Mutating a minibinder against a DUF3179 domain-containing protein

The site on this target, a DUF3179 domain-containing protein from Acidobacteriota, poses a problem of mixed chemistry. Its loops and strand residues set cysteines and aliphatic side chains beside serine, glutamine and accessible backbone. A binder has to cover the nonpolar atoms while giving the polar groups hydrogen-bond partners in place of the water they lose.

The target sequence is: MTSRRQWLLLPVAALFLRGEEERSLRGRLRQDAALPPAITAKDGRTVELEADEPTTAVLRDERLKDEDFEVLGRFRTPAVFVVDPIHERALFVWRGGQRLVVTYWCDVCSIRAWSPGKCQCCQEEMRVDLRDPSLREMDLK

The starting design is a helical minibinder of 88 residues: QENRRISKREFERILEEFIERFKNAKSLEERTELMHKLPKYFKRAELSEESKELMHRAFRAFVQHKDSGEDDIILAAFEEALEHIRAQ

All structures and binding effects here are computed with a model, not measured. At the start, the binder meets the target through M35, H36, P39 and K43 on helix 2, and H56, F59, R60, V63 and K66 on helix 3. Residues numbered above 100 belong to the target. Each variant is made from the best design so far and compared with it.

The first variant combines F59Y and F62H on helix 3, and predicted binding is reduced. In the starting design, F59 rests against target C109 and C121, while F62 only grazes Q120. Both mutations make a ring more polar, which may be costly beside the cysteines. The model cannot place this variant reliably, so its contacts are unknown, and neither mutation is kept.

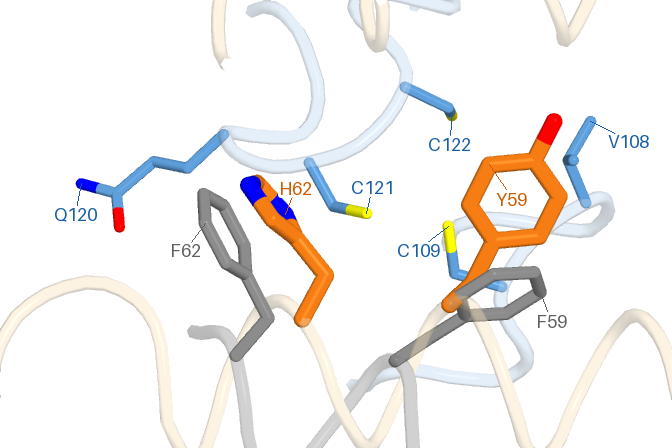
F59Y and F62H, with old side chains in gray, new ones in orange, and target V108, C109, Q120, C121 and C122 in blue. Dashes in these pictures mark polar contacts in a single prediction; the text goes by what most predictions agree on, which may be fewer bonds.

V63L, on helix 3, is predicted to destabilize the complex. The valine lies against target Q120, and leucine keeps the nonpolar character while reaching farther from the helix. There may be too little room for that extra length, although no dependable structure is available to show it.

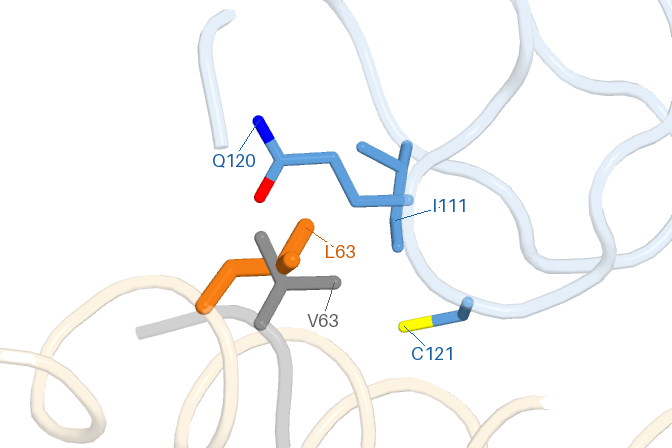
V63L beside target I111, Q120 and C121.

With V63Y at the same position, the modelled interaction gets weaker. A large aromatic ring replaces the compact side chain next to target Q120, and the binder's placement becomes uncertain. Since leucine and tyrosine both lose to valine despite their different chemistry, size is a plausible common cause. The starting design remains the best so far.

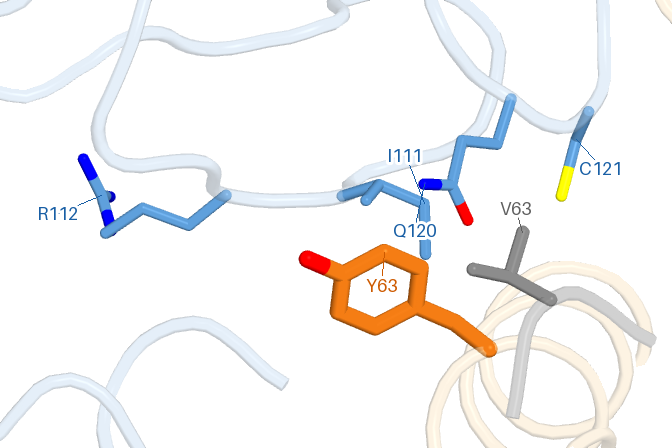
V63Y with target I111, R112, Q120 and C121.

F62W, also on helix 3, is predicted to stabilize the complex. Where phenylalanine hardly reaches target Q120, tryptophan forms a hydrogen bond to its backbone. The indole ring keeps an aromatic surface and adds an NH donor, which probably suits a loop with an available carbonyl. Elsewhere, binder P39 gains contact with target C121, and binder R60 with target I111. F62W is carried forward in the new best design so far.

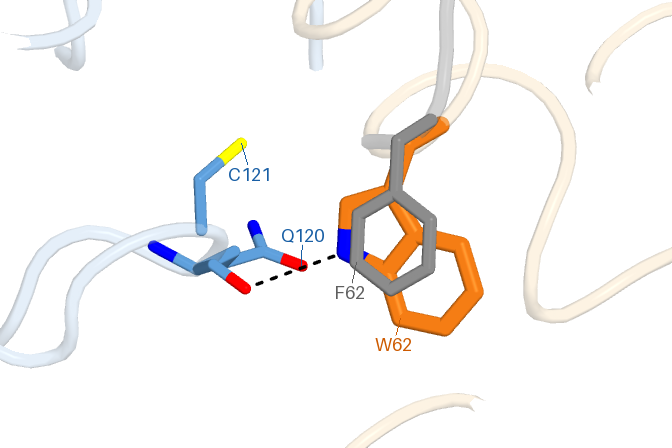
F62W next to target Q120 and C121.

Pairing H36L on helix 2 with K66N on helix 3 has a strongly negative predicted effect. In the best design so far, H36 lies against target Q123 and K66 against target Q120, each with a hydrogen bond. The leucine side chain cannot make such a bond, and asparagine has much less reach than lysine. Either could loosen the hold on these glutamines, but the variant gives no reliable geometry, and the two effects cannot be separated.

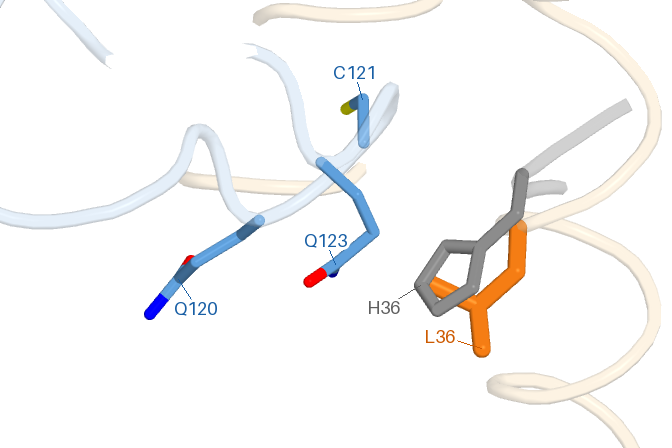
H36L with target Q120, C121 and Q123.

H56R and F59Y, a turn apart on helix 3, make the design much less likely to bind, by the model. H56 normally sits against target C109 and S110 and hydrogen-bonds to the serine, while F59 covers C109 and C121. The model finds no convincing arrangement for the variant. A long, charged arginine and an added hydroxyl may both fit poorly around C109. Both variants containing F59Y lose ground, but neither tests it alone.

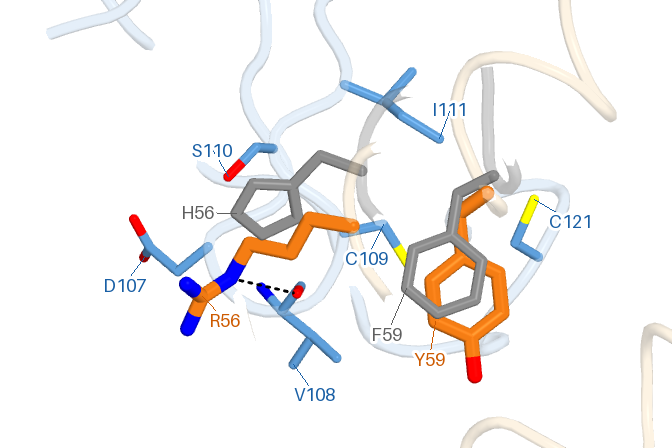
H56R and F59Y with target D107, V108, C109, S110, I111 and C121.

When H36W and P39W are made together on helix 2, predicted binding is sharply reduced. Beforehand, H36 hydrogen-bonds to target Q123, and P39 nestles among C109, C121 and C122. The new contacts cannot be read with any confidence. Two tryptophans add a great deal of bulk to one face of the helix, and they may hold it away from the cysteines.

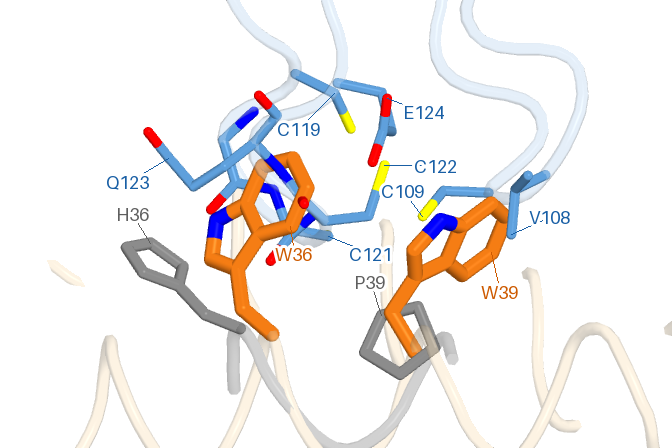
H36W and P39W, laid onto the earlier design's pose, with target residues including C109, C121, C122 and Q123.

H56L alone, on helix 3, is predicted to destabilize the complex severely. Leucine is roughly as large as histidine and could offer nonpolar contact to target C109, but its side chain cannot hydrogen-bond to S110. No well-defined binding mode emerges. The result suggests that filling the space is not enough here, and that the polarity or flat shape of the imidazole ring matters.

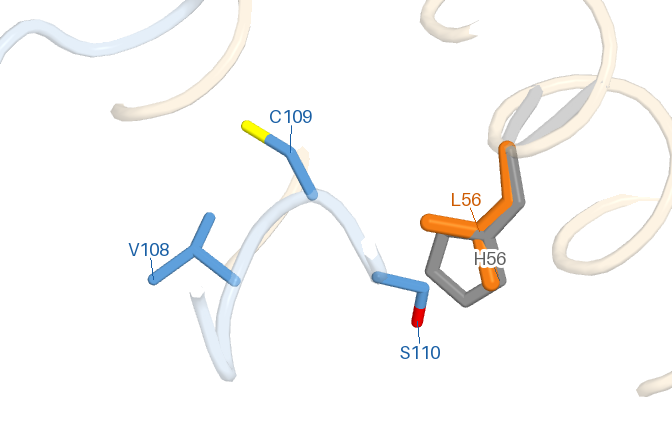
H56L, superimposed on the earlier design's pose, with target V108, C109 and S110.

With F59V on helix 3, the modelled interaction gets much weaker. The phenyl ring spans target C109 and C121, presenting the kind of broad, polarizable surface that sulfur atoms often favor. Valine is also nonpolar, but it is probably too short to cover both cysteines. This is an inference from the original contacts, because the variant's position on the target is unresolved.

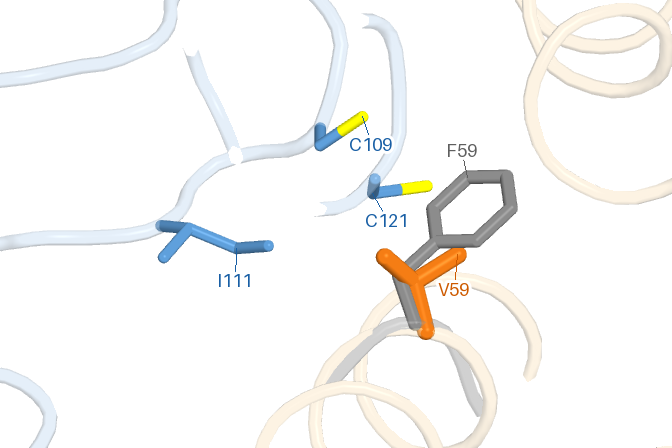
F59V facing target C109, I111 and C121.

W62T changes the helix 3 tryptophan, and the predicted effect is strongly negative. The indole that bonds to the backbone of target Q120 is gone, and the model no longer docks the binder with confidence. Threonine can also donate a hydrogen bond, but its hydroxyl stays close to the helix and presumably cannot reach the same partner. W62 stays.

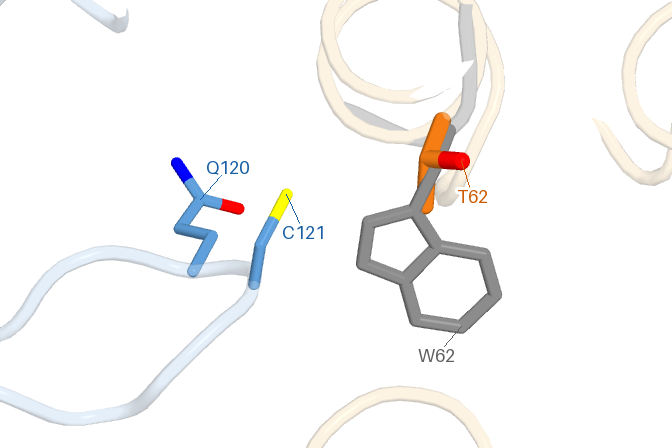
W62T, overlaid on the earlier design's pose, with target Q120 and C121.

The helix 3 pair H56K and Q64E leaves the design less likely to bind, by the model. K56 still touches target S110, but it lacks the histidine's hydrogen bond to that serine and its contact with C109. Binder position 64 has no consistent target partner as either glutamine or glutamate. The losses at position 56 are the more direct explanation, though an effect of the added charges cannot be excluded.

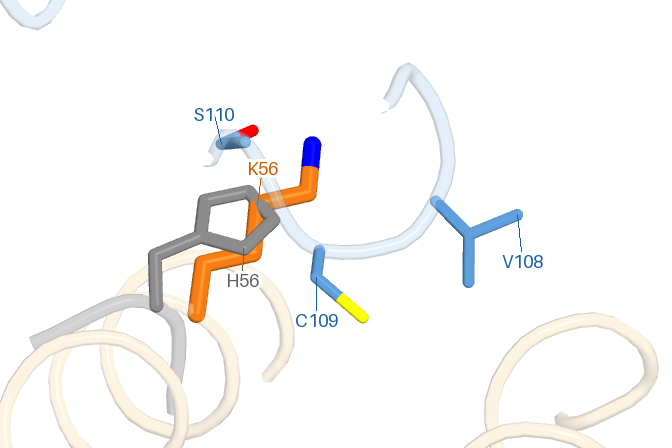
H56K beside target V108, C109 and S110.

With P39T on helix 2 and Q64K on helix 3, predicted binding is greatly improved. T39 touches the same target cysteines as the proline, C109, C121 and C122, and K64 has no steady partner on the target. The visible change is at binder H36, which gives up its hydrogen bond to target Q123, settles against C122 and bonds to that residue's backbone.

Proline lacks a backbone NH and tends to distort a helix, so replacing it may let helix 2 present H36 differently. Q64K could also contribute through its charge, and neither mutation is tested alone. Both are carried forward with F62W as the best design so far.

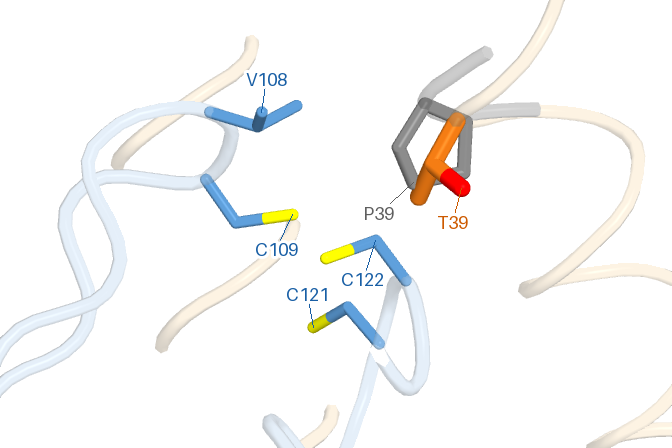
P39T among target V108, C109, C121 and C122.

K26E, in a binder loop, has a negative predicted effect. Neither the lysine nor the glutamate makes lasting contact with the target, so the contacts do not explain this result. The charge reversal might act at a distance or within the binder itself. K26 is retained.

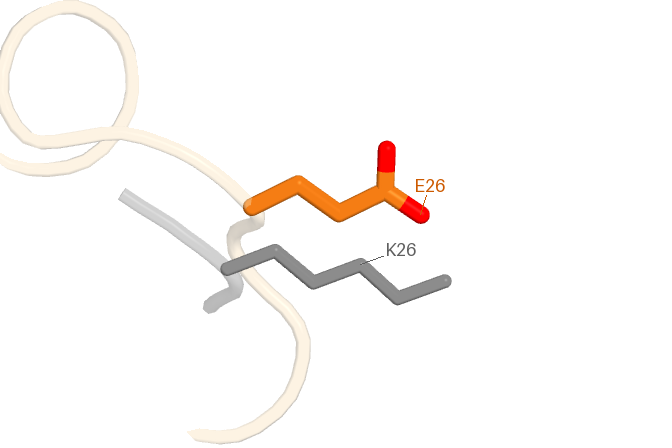
K26E, with no target residue near enough to be drawn.

H56N on helix 3 makes the modelled interaction weaker. In the best design so far, H56 lies against target C109 and S110, and it hydrogen-bonds to both S110 and the backbone of V108. Asparagine preserves the contact and bond with S110 but loses C109 and V108. The smaller amide appears to reproduce only part of what the imidazole does, so satisfying the serine does not seem sufficient.

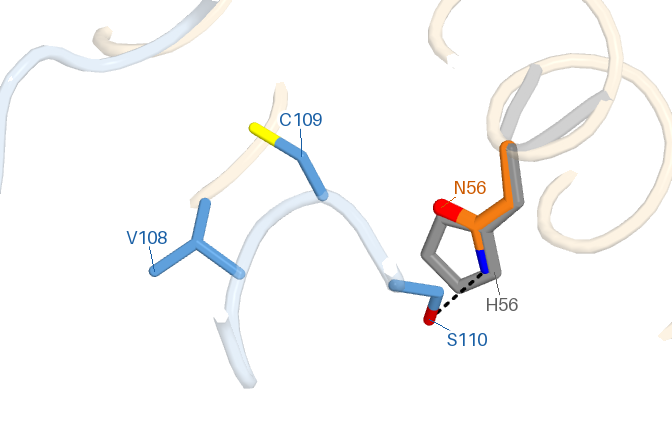
H56N with target V108, C109 and S110.

F59V is tried again, now alongside T39 and K64, and predicted binding is greatly reduced. F59 still covers target C109 and C121 in the best design so far, and shortening it again leaves the complex poorly defined. The same result in two backgrounds strengthens the inference that this position needs the reach or flat face of a ring.

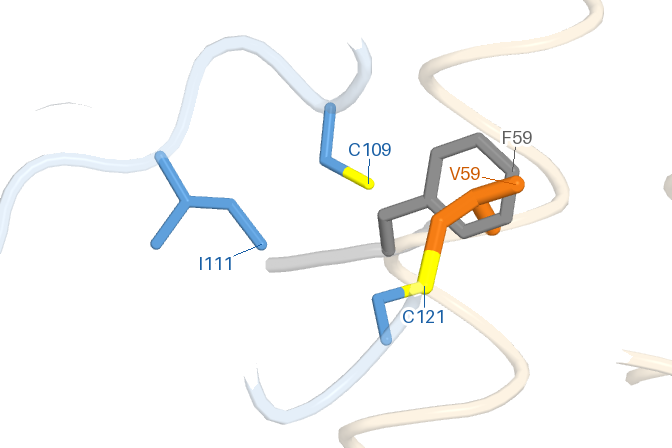
F59V near target C109, I111 and C121.

R60V, on helix 3, is predicted to destabilize the complex substantially. Arginine hydrogen-bonds to the backbone of target S110 and leans on I111, both in a strand. Its aliphatic stem and polar tip suit that pairing of a nonpolar side chain with accessible backbone. Valine has neither the length nor a side-chain donor, which may account for the loss, although the variant yields no trustworthy structure.

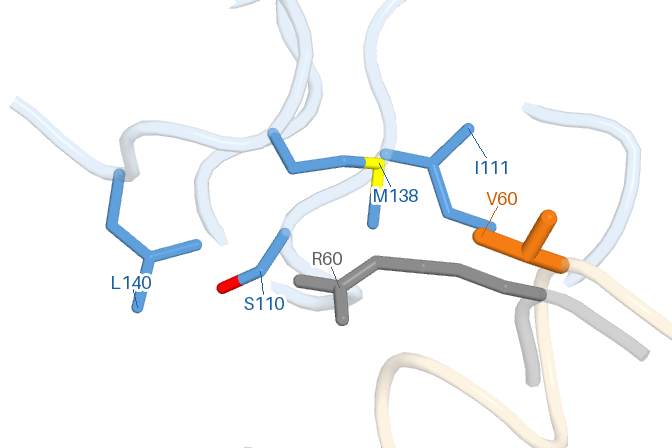
R60V with target S110, I111, M138 and L140.

With R60W at the same position, the design is far less likely to bind, by the model. Yet tryptophan keeps a hydrogen bond to the backbone of target S110, stays against I111, and adds contact with R112, E137 and M138. These contacts do not account for the drop. Arginine's positive charge or flexibility may matter, and touching more of the target evidently does not guarantee a better prediction.

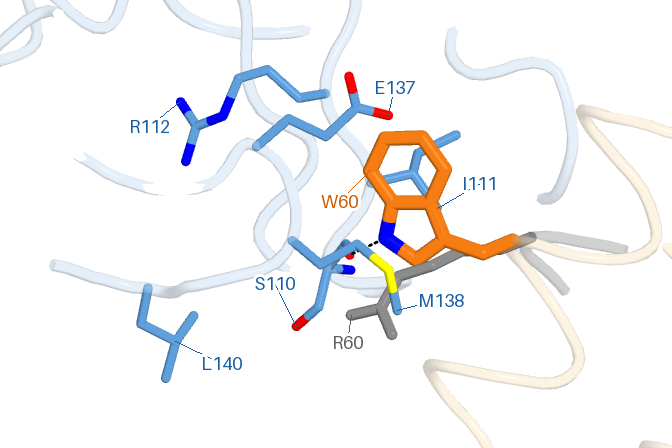
R60W among target S110, I111, R112, E137, M138 and L140.

Combining M35W on helix 2 with W62H on helix 3 makes the modelled interaction much weaker. M35 and W62 both press against target C121, and W62 also bonds to the backbone of Q120. A rigid indole may crowd the space that flexible methionine occupies, while histidine may be too small to stand in for tryptophan. With no secure placement for the variant, the loss cannot be assigned to either mutation.

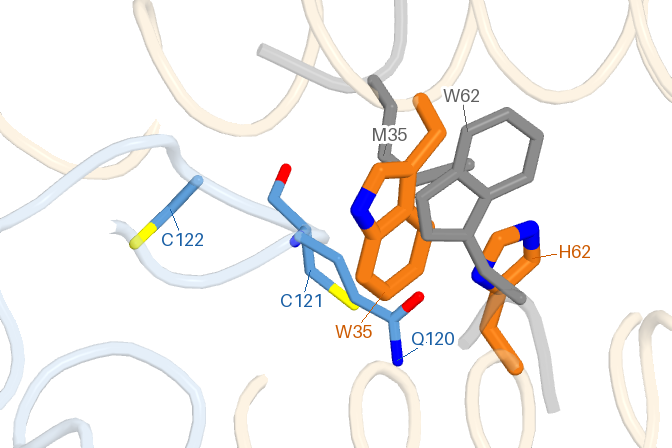
M35W and W62H around target Q120, C121 and C122.

For R60Y on helix 3, the predicted effect is strongly negative. The model is too uncertain of the complex to show whether tyrosine keeps the arginine's bond to the target S110 backbone or its contact with I111. Valine, tryptophan and tyrosine differ widely in size, but all are uncharged and less flexible than arginine, so either property could underlie their shared result.

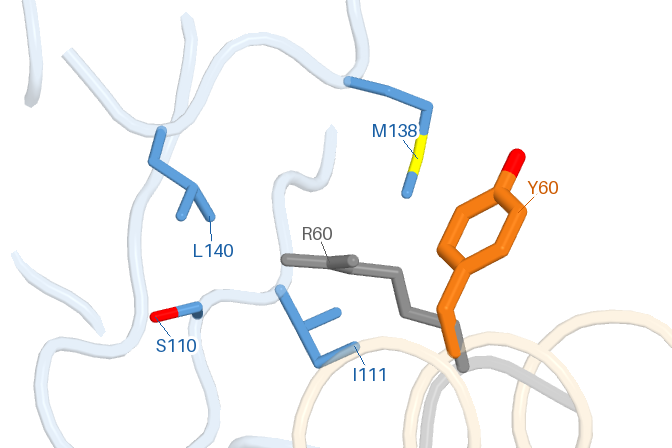
R60Y beside target S110, I111, M138 and L140.

The best design overall carries P39T, F62W and Q64K. Its predicted binding is greatly improved over the start, and its interface is modelled with confidence.

Its sequence is: QENRRISKREFERILEEFIERFKNAKSLEERTELMHKLTKYFKRAELSEESKELMHRAFRAWVKHKDSGEDDIILAAFEEALEHIRAQ

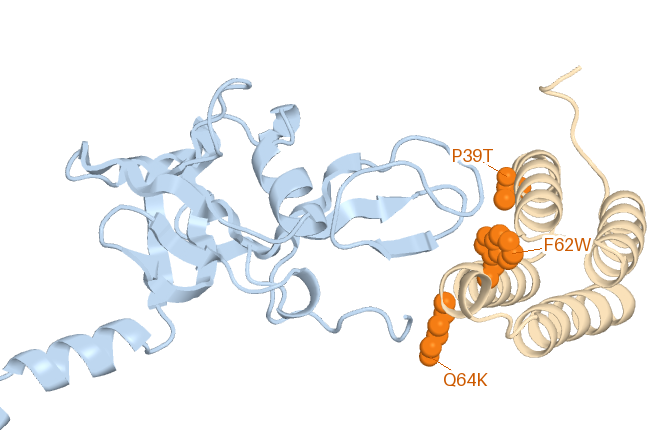
The whole final complex, with the target in pale blue, the binder in pale orange, and the side chains changed by P39T, F62W and Q64K as orange spheres.

The predictions favor a binder that covers the target's cysteines with closely fitting, uncharged side chains. F59 lays an aromatic ring across C109 and C121, flexible M35 meets C121, and compact T39 fits against C109, C121 and C122. The evidence for threonine over proline comes only together with K64, which has no steady target contact. Nearby, binder V63 supplies a small nonpolar surface for target I111 and Q120, and binder K43, which is never varied, rests on V108.

Around that center, the predictions favor side chains that both pack and hydrogen-bond, often to the target's backbone. Of the residues tried, histidine does best at binder position 56, where it engages V108, C109 and S110. Long, positively charged arginine is preferred at position 60, by S110 and I111, and tryptophan at position 62, where it reaches the Q120 backbone. Binder H36 and K66 add hydrogen bonds to the C122 backbone and to Q120 respectively, though each is only mutated as part of a pair.

By the model, the changes to avoid are shrinking the aromatic residues at 59 and 62, enlarging V63, replacing H56 even with another polar residue, trading R60 for a nonpolar or aromatic side chain, and reversing the charge at K26. Variants that put tryptophan on the contact face of helix 2, or tyrosine at 59, also fare poorly, although each carries two mutations. Across the site, the predictions reward side chains whose reach and polarity match their target partners, and extra bulk helps only where it also brings a new hydrogen bond.